# An antibody Fv against the RNA-binding domain of Rho

The target was the RNA-binding domain of transcription termination factor Rho 1 from Ehrlichia chaffeensis.

Target sequence: AAIGGGVVEILSDGFGFLRSPEANYAASGDDVYISAGQIKKFNLRTGDIVSGEIRAPSEKERYFTLVKAHSINFTD

Starting Fv, numbered sequentially along each chain: VH: QVQLQQWGAGLLKPSETLSLTCAVYGGSVSRASLSWIRQPPGKGLEWIGEITQSGRLLYNPSLKSRVTMSVDTSKNQFSLKVSSVTAADTAVYFCARESSGRTLTVVWGKGTTVTVSS VL: QSVLTQPPSASGTPGQRVSISCSGSSSNGDLVLVWWYQQLPGTAPKLLIFDMDKRPSGVPDRFSGSKSGTSASLAISGLRSEDEADYYCAATYLNSPDEVFGTGTKVTVL

Co-folded model of the target and the binder:
Amino acid sequence: AAIGGGVVEILSDGFGFLRSPEANYAASGDDVYISAGQIKKFNLRTGDIVSGEIRAPSEKERYFTLVKAHSINFTD
Amino acid sequence: QVQLQQWGAGLLKPSETLSLTCAVYGGSVSRASLSWIRQPPGKGLEWIGEITQSGRLLYNPSLKSRVTMSVDTSKNQFSLKVSSVTAADTAVYFCARESSGRTLTVVWGKGTTVTVSS
Amino acid sequence: QSVLTQPPSASGTPGQRVSISCSGSSSNGDLVLVWWYQQLPGTAPKLLIFDMDKRPSGVPDRFSGSKSGTSASLAISGLRSEDEADYYCAATYLNSPDEVFGTGTKVTVL
């Protein structure tokens, strides 16, 4: 499984993305999508640093997706 | 300020390959999302595809079999090819660059008019 | 093929509020990211809204965007004559590789 990470940005619709240093933490088509459900489940906030398992998009998908969070702000 | 300059052949016959180039000034192709969009005469915008910051190639599925996009980092340029053109490919073709320095910046080229004779 | 449907036209008098809808297909799920563009005649589009409701630097706050499920909306408050233009939404879906443009709306200032 692929491991990824970044800084959470929650958008007004309640879902979010992990922003990366490669894009200077701004919006990028390579960013990892985080569902609204995961944000609620883990009480994520914009600015949290997340590391975890990610999945690449299939041919029917647009974005990388967070599958499992391994750490949040360097704690499990 | 980032500026885009685009060029390519504007008149094609059916079955030829459309080839357009977009040069980036005041910024880099390497830290940006690079896109091609077209607009048939009197019609709306149609997304052709995107080269992401990591180099992923995303194509409009209806065009994917005929479209190739590429980046030449040494020339700071990116390119579009559309094979087997027909009259339906007649449009103004735009390149666009989205980058995310301190703030999001989106710049479009001025467009290249492409006409495919019938 | 995915389509984002917009009304073909909208109009208002100076100072009024005009709203433009952008409706996607439920078969692709909810919209994820939404952009709005203004296109003056003979020019390339200009970005007004990104990430559904954010404005780039230099875009006045009388332009605002919103999104709910499979639909998005652009509002222009305090309508001015220079707002007469074509307006396009664009959006992505989680379960489609496409970026899709809307059908376009011509705004007329009366």
């Amino acid at each position: 499984a692929a491991i990824g990470g970044g800084v959470v940005e929650i958008l007004s619709d309640g879902f979010g993305f992990l922003r990366s240093p490669e894009a200077n933490y701004a919006a990028s088509g390579d960013d990892v999508y985080i569902s609204a459900g995961q944000i609620k489940k883990f009480n994520l906030r914009t600015g949290d640093i997340v590391s975890g398992e990610i999945r690449a998009p299939s041919e029917k998908e647009r974005y990388f997706t967070l599958v499992k969070a391994h750490s949040i702000n360097f704690t499990d | 300020q980032v500026q885009l300059q685009q060029w390519g052949a504007g008149l094609l016959k059916p079955s030829e390959t459309l080839s357009l180039t977009c040069a980036v000034y005041g910024g880099s192709v390497s830290r940006a999302s690079l896109s091609w969009i077209r607009q048939p005469p009197g019609k709306g915008l149609e997304w052709i595809g995107e080269i992401t910051q990591s180099g992923r190639l995303l194509y409009n599925p209806s065009l994917k079999s005929r479209v190739t996009m590429s980046v030449d980092t040494s020339k700071n340029q990116f390119s579009l090819k559309v094979s087997s053109v027909t009259a339906a490919d007649t449009a103004v073709y735009f390149c666009a660059r989205e980058s995310s320095g301190r703030t999001l910046t989106v710049v479009w080229g001025k467009g290249t008019t492409v006409t495919v004779s019938s | 093929q995915s389509v984002l449907t917009q009304p073909p036209s909208a109009s208002g008098t100076p100072g009024q509020r005009v709203s433009i809808s952008c409706s996607g297909s439920s078969s692709n799920g909810d919209l994820v990211l939404v952009w709005w563009y203004q296109q003056l005649p003979g020019t390339a589009p200009k970005l007004l809204i990104f990430d559904m409701d954010k404005r780039p630097s230099g875009v006045p706050d009388r332009f605002s965007g919103s999104k709910s499920g499979t639909s998005a909306s652009l509002a222009i408050s305090g309508l001015r004559s220079e707002d007469e233009a074509d307006y396009y939404c664009a959006a992505t879906y989680l379960n489609s590789p496409d970026e899709v443009f809307g059908t376009g709306t011509k705004v007329t200032v009366l």

All structures were computer models, and all binding outcomes were predicted from them rather than measured.

## Heavy position 100 and the light-chain contacts

Predicted binding after heavy S100→L / light M52→E / light T92→E was far worse than that of the starting design. Heavy S100 had hydrogen-bonded to the backbone of target A23, light M52 had rested on target L11 and F15, and light T92 had bonded to target Y63. The mutant could not be placed reliably, though burying carboxylates against such nonpolar side chains was a plausible cost.

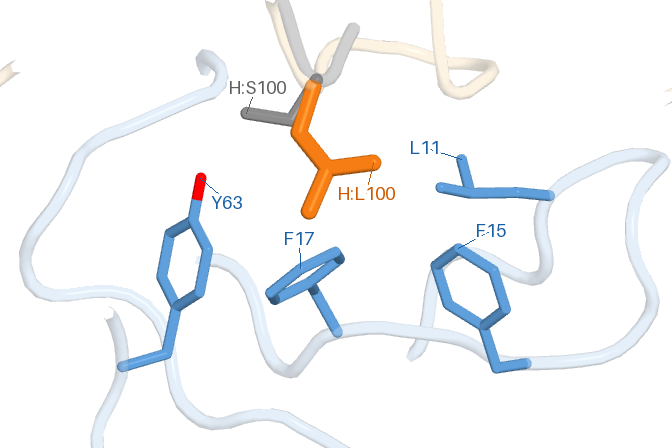
Heavy S100→L with the old binder laid onto the new pose, showing the old side chain in gray, the new in orange, and target L11, F15, F17 and Y63 in blue. Only one of the repeated predictions is pictured each time, with dashes for its possible hydrogen bonds; only those that persist from model to model count as bonds in the text.

According to the prediction, heavy S100→D / light L33→D / light S96→T made the Fv far worse at holding the target. Light L33 had lain against target F17, and light S96 had paired backbones with target K60. No dependable pose emerged, so a penalty for charge beside the phenyl ring was only one possibility.

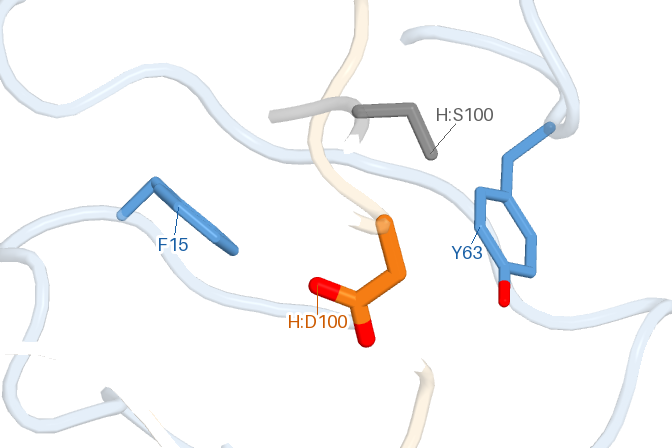
Heavy S100→D with target F15 and Y63, the old binder superposed on the new pose.

## Heavy CDR-H2 and the CDR3 loops

Under heavy Q53→M / heavy S100→N, computed affinity held steady. Heavy M53 kept the contact with target A23, and heavy N100 added hydrogen bonds to target N24. Losses in the light chain, including its salt bridge to target E9, may have offset these.

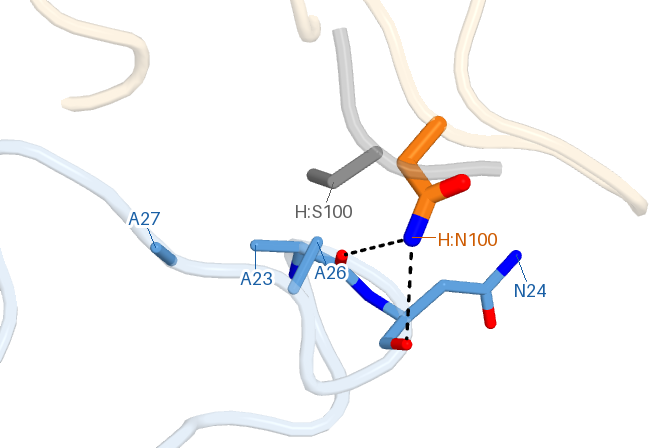
Heavy S100→N beside target A23, N24, A26 and A27.

The mutant heavy R56→W / light P97→W showed a large loss of predicted affinity. The arginine had bonded to the backbone of target G29 and R62, and the proline had sat against target K60. Two indoles may have crowded these loops, but the pose was too uncertain to tell.

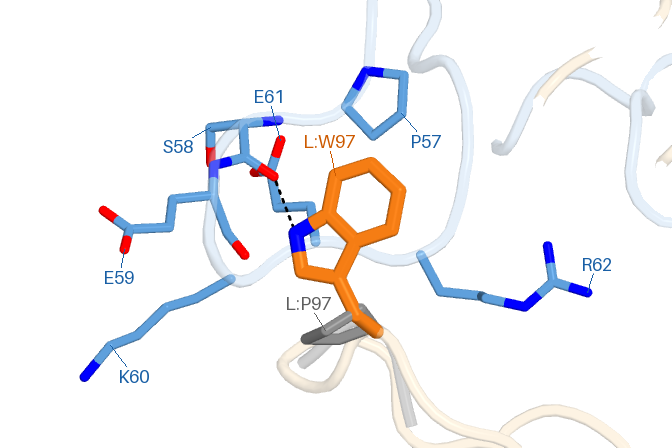
Light P97→W with the target loop from P57 to R62.

For heavy R56→N / heavy S100→Y / light L33→I, modeled binding was steady. Heavy N56 traded the arginine's backbone bonds for a hydrogen bond to target D30. Heavy Y100 spread over target A23, A26 and S28, while light I33 met target A27 instead of F17. The new contacts apparently compensated for the old.

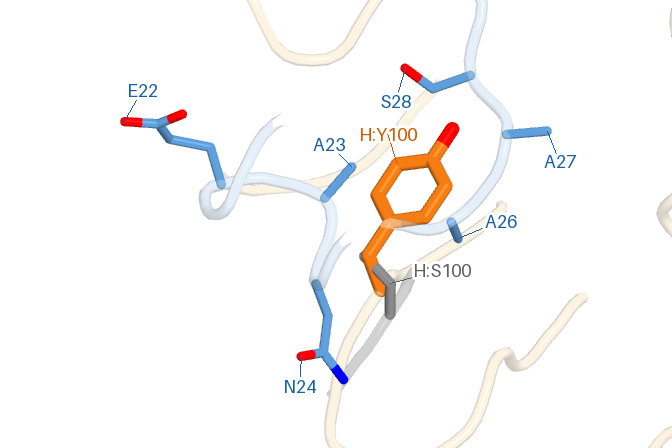
Heavy S100→Y with target A23, A26 and S28, the old binder superposed on the new pose.

Expected binding after heavy R56→S / heavy S100→W / light M52→R was worse than that of the best design so far, still the starting Fv. The model settled on no clear arrangement. Serine probably lacked the arginine's reach to the target backbone, and light R52 put charge where methionine had covered target L11 and F15.

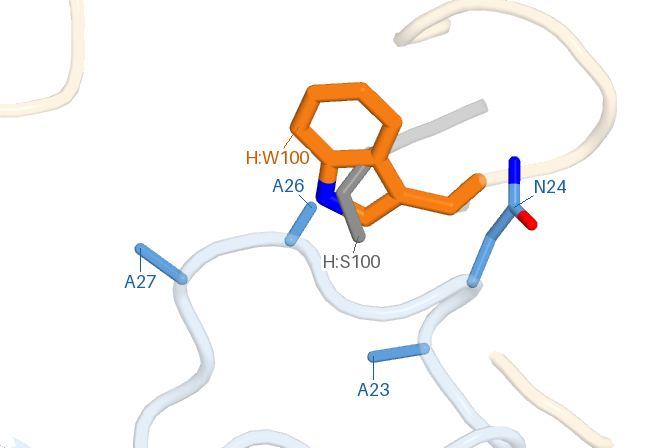
Heavy S100→W with target A23, N24, A26 and A27.

In the prediction, heavy Q53→R / light P97→H left the Fv no better or worse at holding the target. Heavy R53 exchanged packing on target A23 for hydrogen bonds to S28 and D30, while heavy T52 and S54 each lost a bond to that aspartate. Light H97 kept the backbone bond to target R62, which evidently did not require proline.

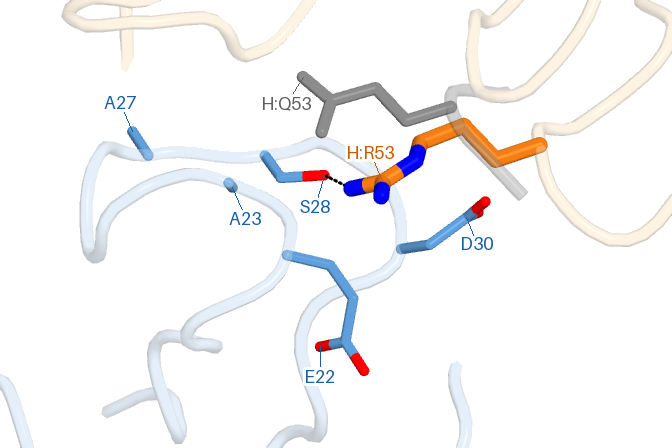
Heavy Q53→R near target A23, S28 and D30.

Under heavy Q53→Y / light P97→D, predicted affinity went down. Heavy Y53 widened the contact with target A23 to include E22 and S28. Light D97, however, only grazed target E61 and R62, giving up the proline's packing and backbone bond. Heavy R56 also let go of target R62, so loosening at this loop may have outweighed the added packing.

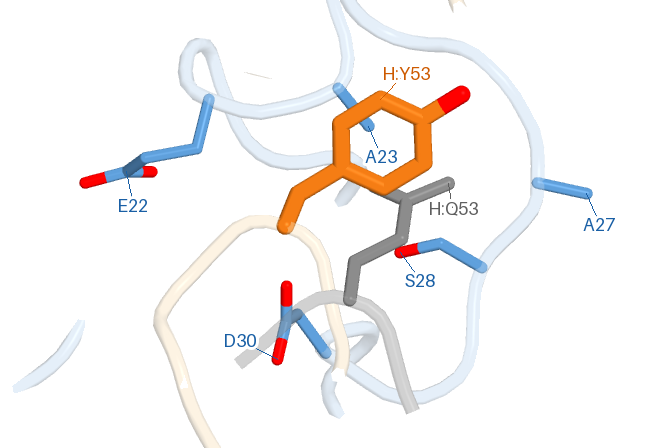
Heavy Q53→Y near target E22, A23, S28 and D30.

## The light-chain loops and the target's aromatic patch

The mutant light L31→F / light K54→Y / light E99→D lost predicted affinity. Light F31 stayed as marginal to target F15 as the leucine had been, and light D99 kept the salt bridge to target R62. Light Y54 gave up the bridge to target E9, but mutants that held steady had lost it too, so the contacts offered no clear explanation.

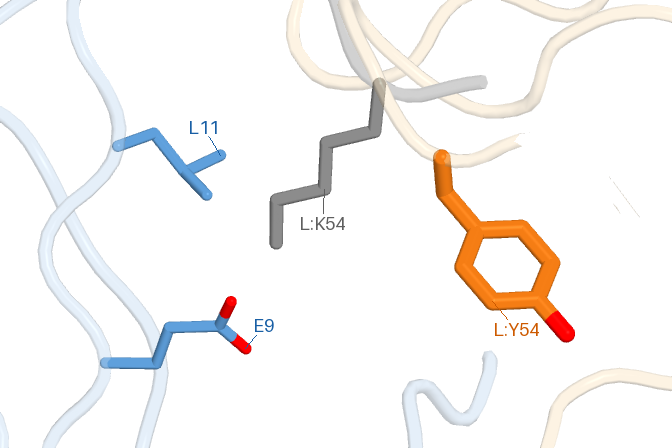
Light K54→Y with target E9 and L11.

For light T92→M / light P97→T, computed binding was far lower. Light T92 had fitted against target R62 and Y63, and light P97 against target K60. Methionine is longer than threonine and has no hydroxyl to offer target Y63, a possible cause that the unresolved pose could not confirm.

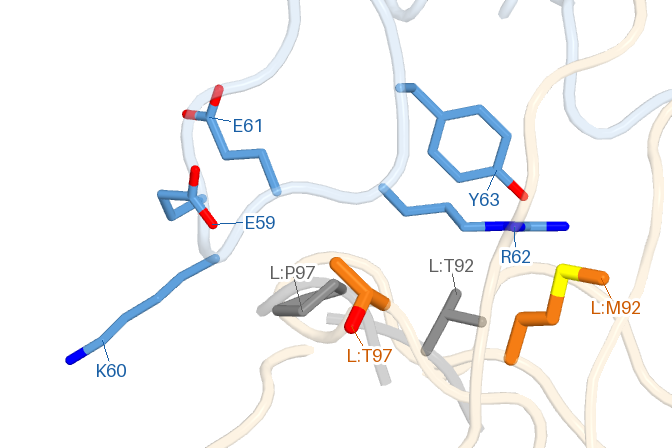
Light T92→M and light P97→T with the target loop from E59 to Y63.

Predicted binding after light V32→N / light M52→Y / light N95→D was far worse than that of the best design so far. Light V32 had nestled among target F15, F17 and Y63, light M52 had covered target L11 and F15, and light N95 had only skirted target K60 and E61. No trustworthy pose remained, perhaps because a polar amide and a rigid ring suited the nonpolar patch poorly.

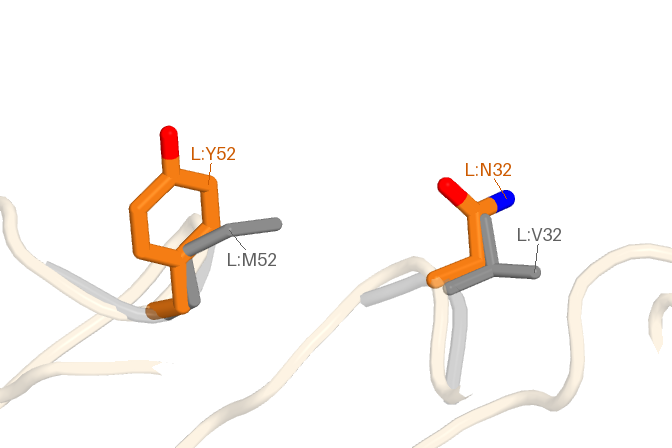
Light V32→N and light M52→Y, the old binder superposed on the new pose, with no target residue near enough to draw.

According to the prediction, heavy S100→T / light K54→N / light Y93→K made the Fv better at holding the target, and all three swaps were carried forward. Heavy T100 touched target A23 without the serine's hydrogen bond, and heavy R31 gained a bond to the backbone of target E22. Light N54 shed both the bridge to target E9 and a like-charge approach to R19. Light K93, like the tyrosine, hardly reached the target. These mixed changes did not single out a cause.

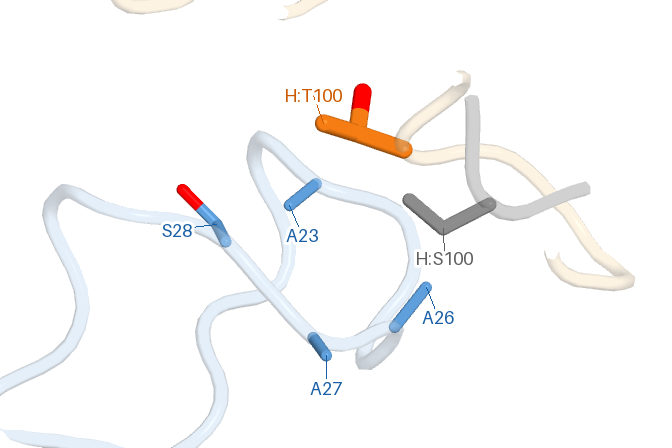
Heavy S100→T beside target A23, A26, A27 and S28.

Under heavy G101→R / light V32→L / light P97→S, predicted affinity went up, and this mutant became the best design so far. Heavy R101 bonded through its backbone to target N24, which the glycine had only brushed. Light L32 kept target F15, Y33 and Y63 but left F17, and light S97 preserved the backbone bond to target R62. Light L33 and M52 closed onto target F15, and heavy L58 onto target R62, suggesting a snugger fit overall.

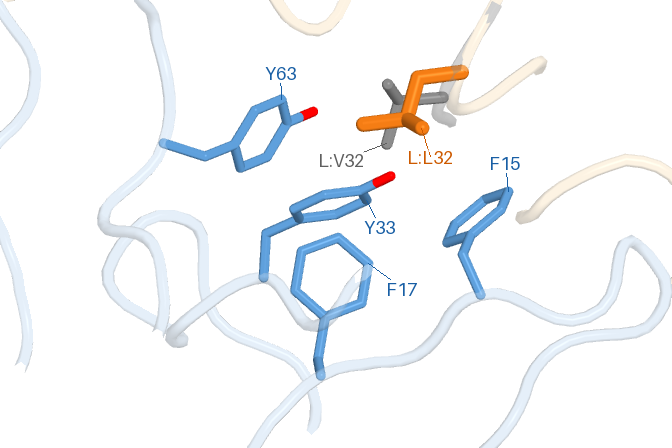
Light V32→L among target F15, F17, Y33 and Y63.

## Heavy CDR-H2 around target D30

The mutant heavy S54→H / heavy R56→I showed a large loss of predicted affinity. Both original residues had held target D30, the serine by hydrogen bonds and the arginine by a salt bridge. Heavy H54 turned to target S28 and D31, heavy I56 retained only the packing on target F64, and heavy T52 also released target D30. Stripping that carboxylate of its partners was the likely cost.

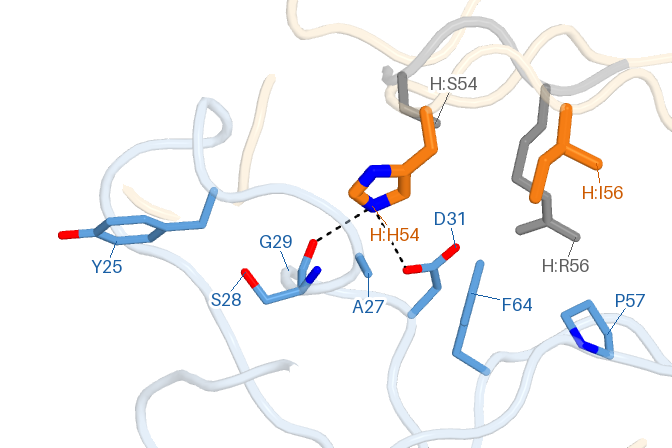
Heavy S54→H and heavy R56→I with target A27, S28, D31 and F64.

For heavy Q53→K / heavy R56→Y / light T92→I, modeled binding was far lower. Heavy Q53 had been peripheral, but the other swaps removed the charge that paired with target D30 and the hydroxyl beside target Y63. Either could have mattered, and the complex was too ill-defined to separate them.

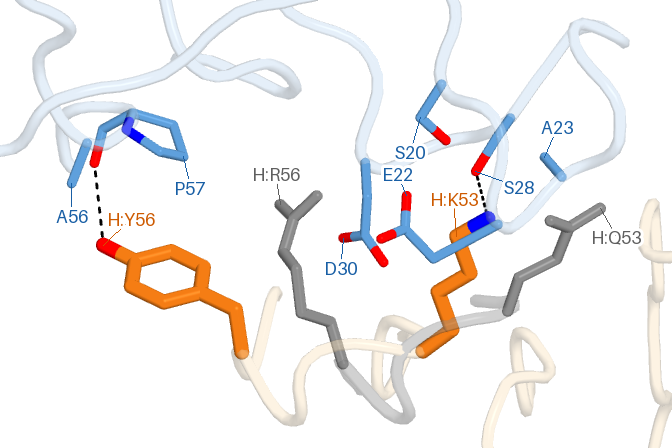
Heavy Q53→K and heavy R56→Y with target A23, S28, D30 and P57.

## Heavy CDR-H3 and light CDR-L2

Predicted binding after heavy T100→Y / light S97→P was worse than that of the best design so far. Heavy Y100 covered target A23, A26 and A27 but lost the threonine's bond to the A27 backbone. Light P97 regained target K60. Meanwhile light L33 and M52 left target F15, and heavy L58 left target R62, supporting the idea that this packing had been useful.

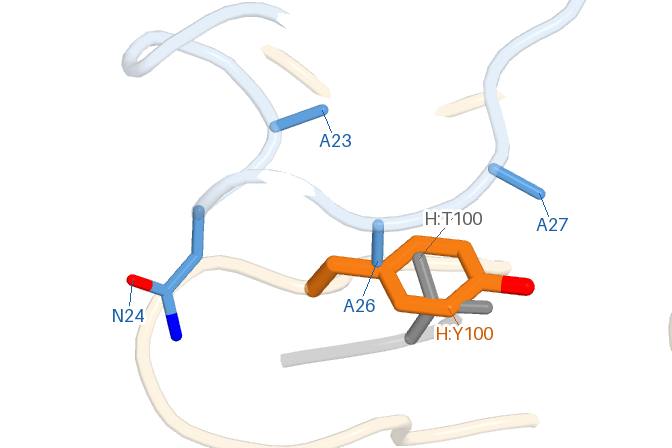
Heavy T100→Y beside target A23, N24, A26 and A27.

By the prediction, heavy T100→R / light N54→K made the Fv better at holding the target, and both swaps were kept. Light K54 restored the salt bridge to target E9, where asparagine had made no lasting contact. Heavy R100 left target A26 and A27 to lie against R19. Arginines can stack despite their like charges, and light D51, also paired with target R19, may have eased the repulsion.

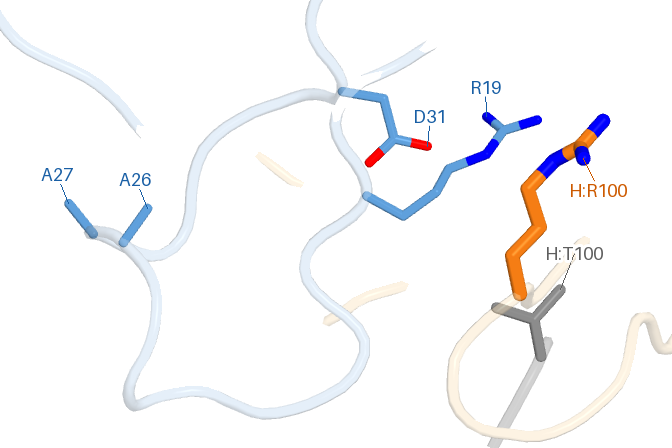
Heavy T100→R with target R19, A26, A27 and D31.

Under light D51→N / light S96→T, expected affinity went down sharply. Light D51 had formed a salt bridge with target R19, which a neutral amide cannot do. Branching at light position 96 might also have disturbed the backbone pairing with target K60. Without a credible pose, both explanations remained tentative.

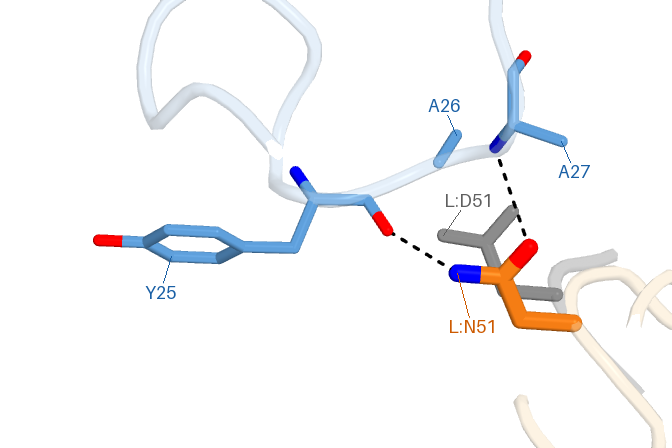
Light D51→N with target Y25, A26 and A27, the old binder superposed on the new pose.

The mutant heavy T52→L / light L33→I / light D53→N lost predicted affinity. Heavy L52 replaced a hydrogen bond to target D30 with simple packing, light I33 kept target F17 but lost F15, and light N53 dropped the bond to target S12. Several separate losses probably added up.

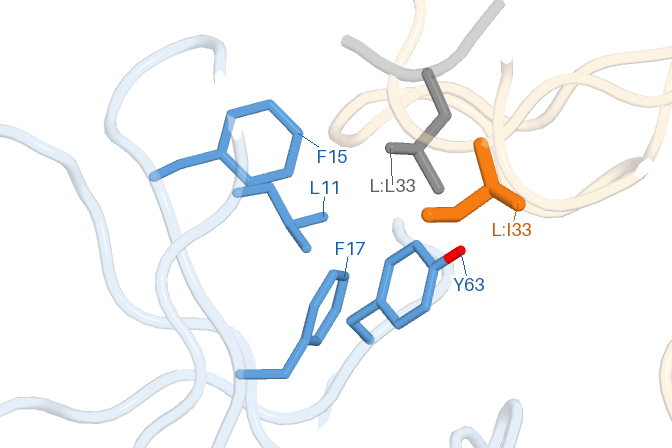
Light L33→I with target L11, F15, F17 and Y63.

## The interface as a whole

The best design overall carried heavy S100→R / heavy G101→R / light V32→L / light Y93→K / light P97→S, and its predicted binding was far better than that of the starting Fv.

Final sequence: VH: QVQLQQWGAGLLKPSETLSLTCAVYGGSVSRASLSWIRQPPGKGLEWIGEITQSGRLLYNPSLKSRVTMSVDTSKNQFSLKVSSVTAADTAVYFCARESRRRTLTVVWGKGTTVTVSS VL: QSVLTQPPSASGTPGQRVSISCSGSSSNGDLLLVWWYQQLPGTAPKLLIFDMDKRPSGVPDRFSGSKSGTSASLAISGLRSEDEADYYCAATKLNSSDEVFGTGTKVTVL

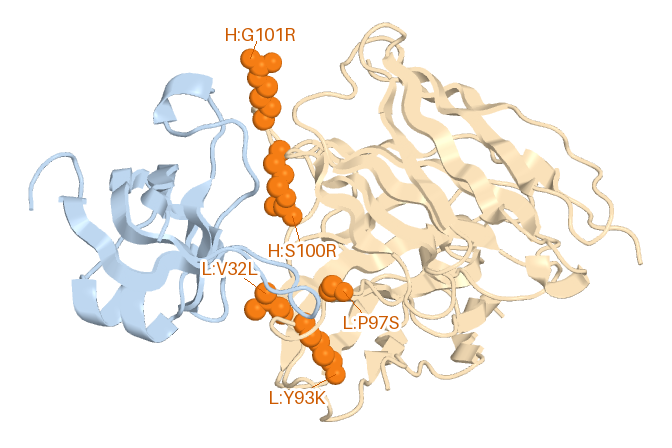
The final complex, with the target in pale blue, the binder in pale orange and the side chains that differ from the start as orange spheres.

The predictions favored nonpolar cover for target L11, F15, F17, Y33 and Y63, supplied by leucines at light 32, 33 and 94 and methionine at light 52. Around that patch they favored complementary charges: light D51 for target R19, light K54 for target E9, light K67 for target D13 and heavy E50 for target R62. The last two pairs were never varied, and the bridge to target E9 was sometimes dispensable.

Target D30 was best served by small hydroxyl side chains at heavy 52 and 54. Heavy 56 favored a hydrogen-bond donor, with arginine retained and asparagine tolerated once. The target loop from K60 to Y63 was matched by threonine at light 92 and backbone bonds from serines at light 96 and 97. Heavy 53 and 100 accepted more varied chemistry, with arginine at heavy 100 in the best combination.

The predictions disfavored combinations that put charged or polar groups on the nonpolar patch, replaced light T92 or S96, neutralized light D51, or placed aromatic or aliphatic residues at heavy 56. Because every mutant carried several swaps, these preferences applied to combinations more firmly than to any single residue.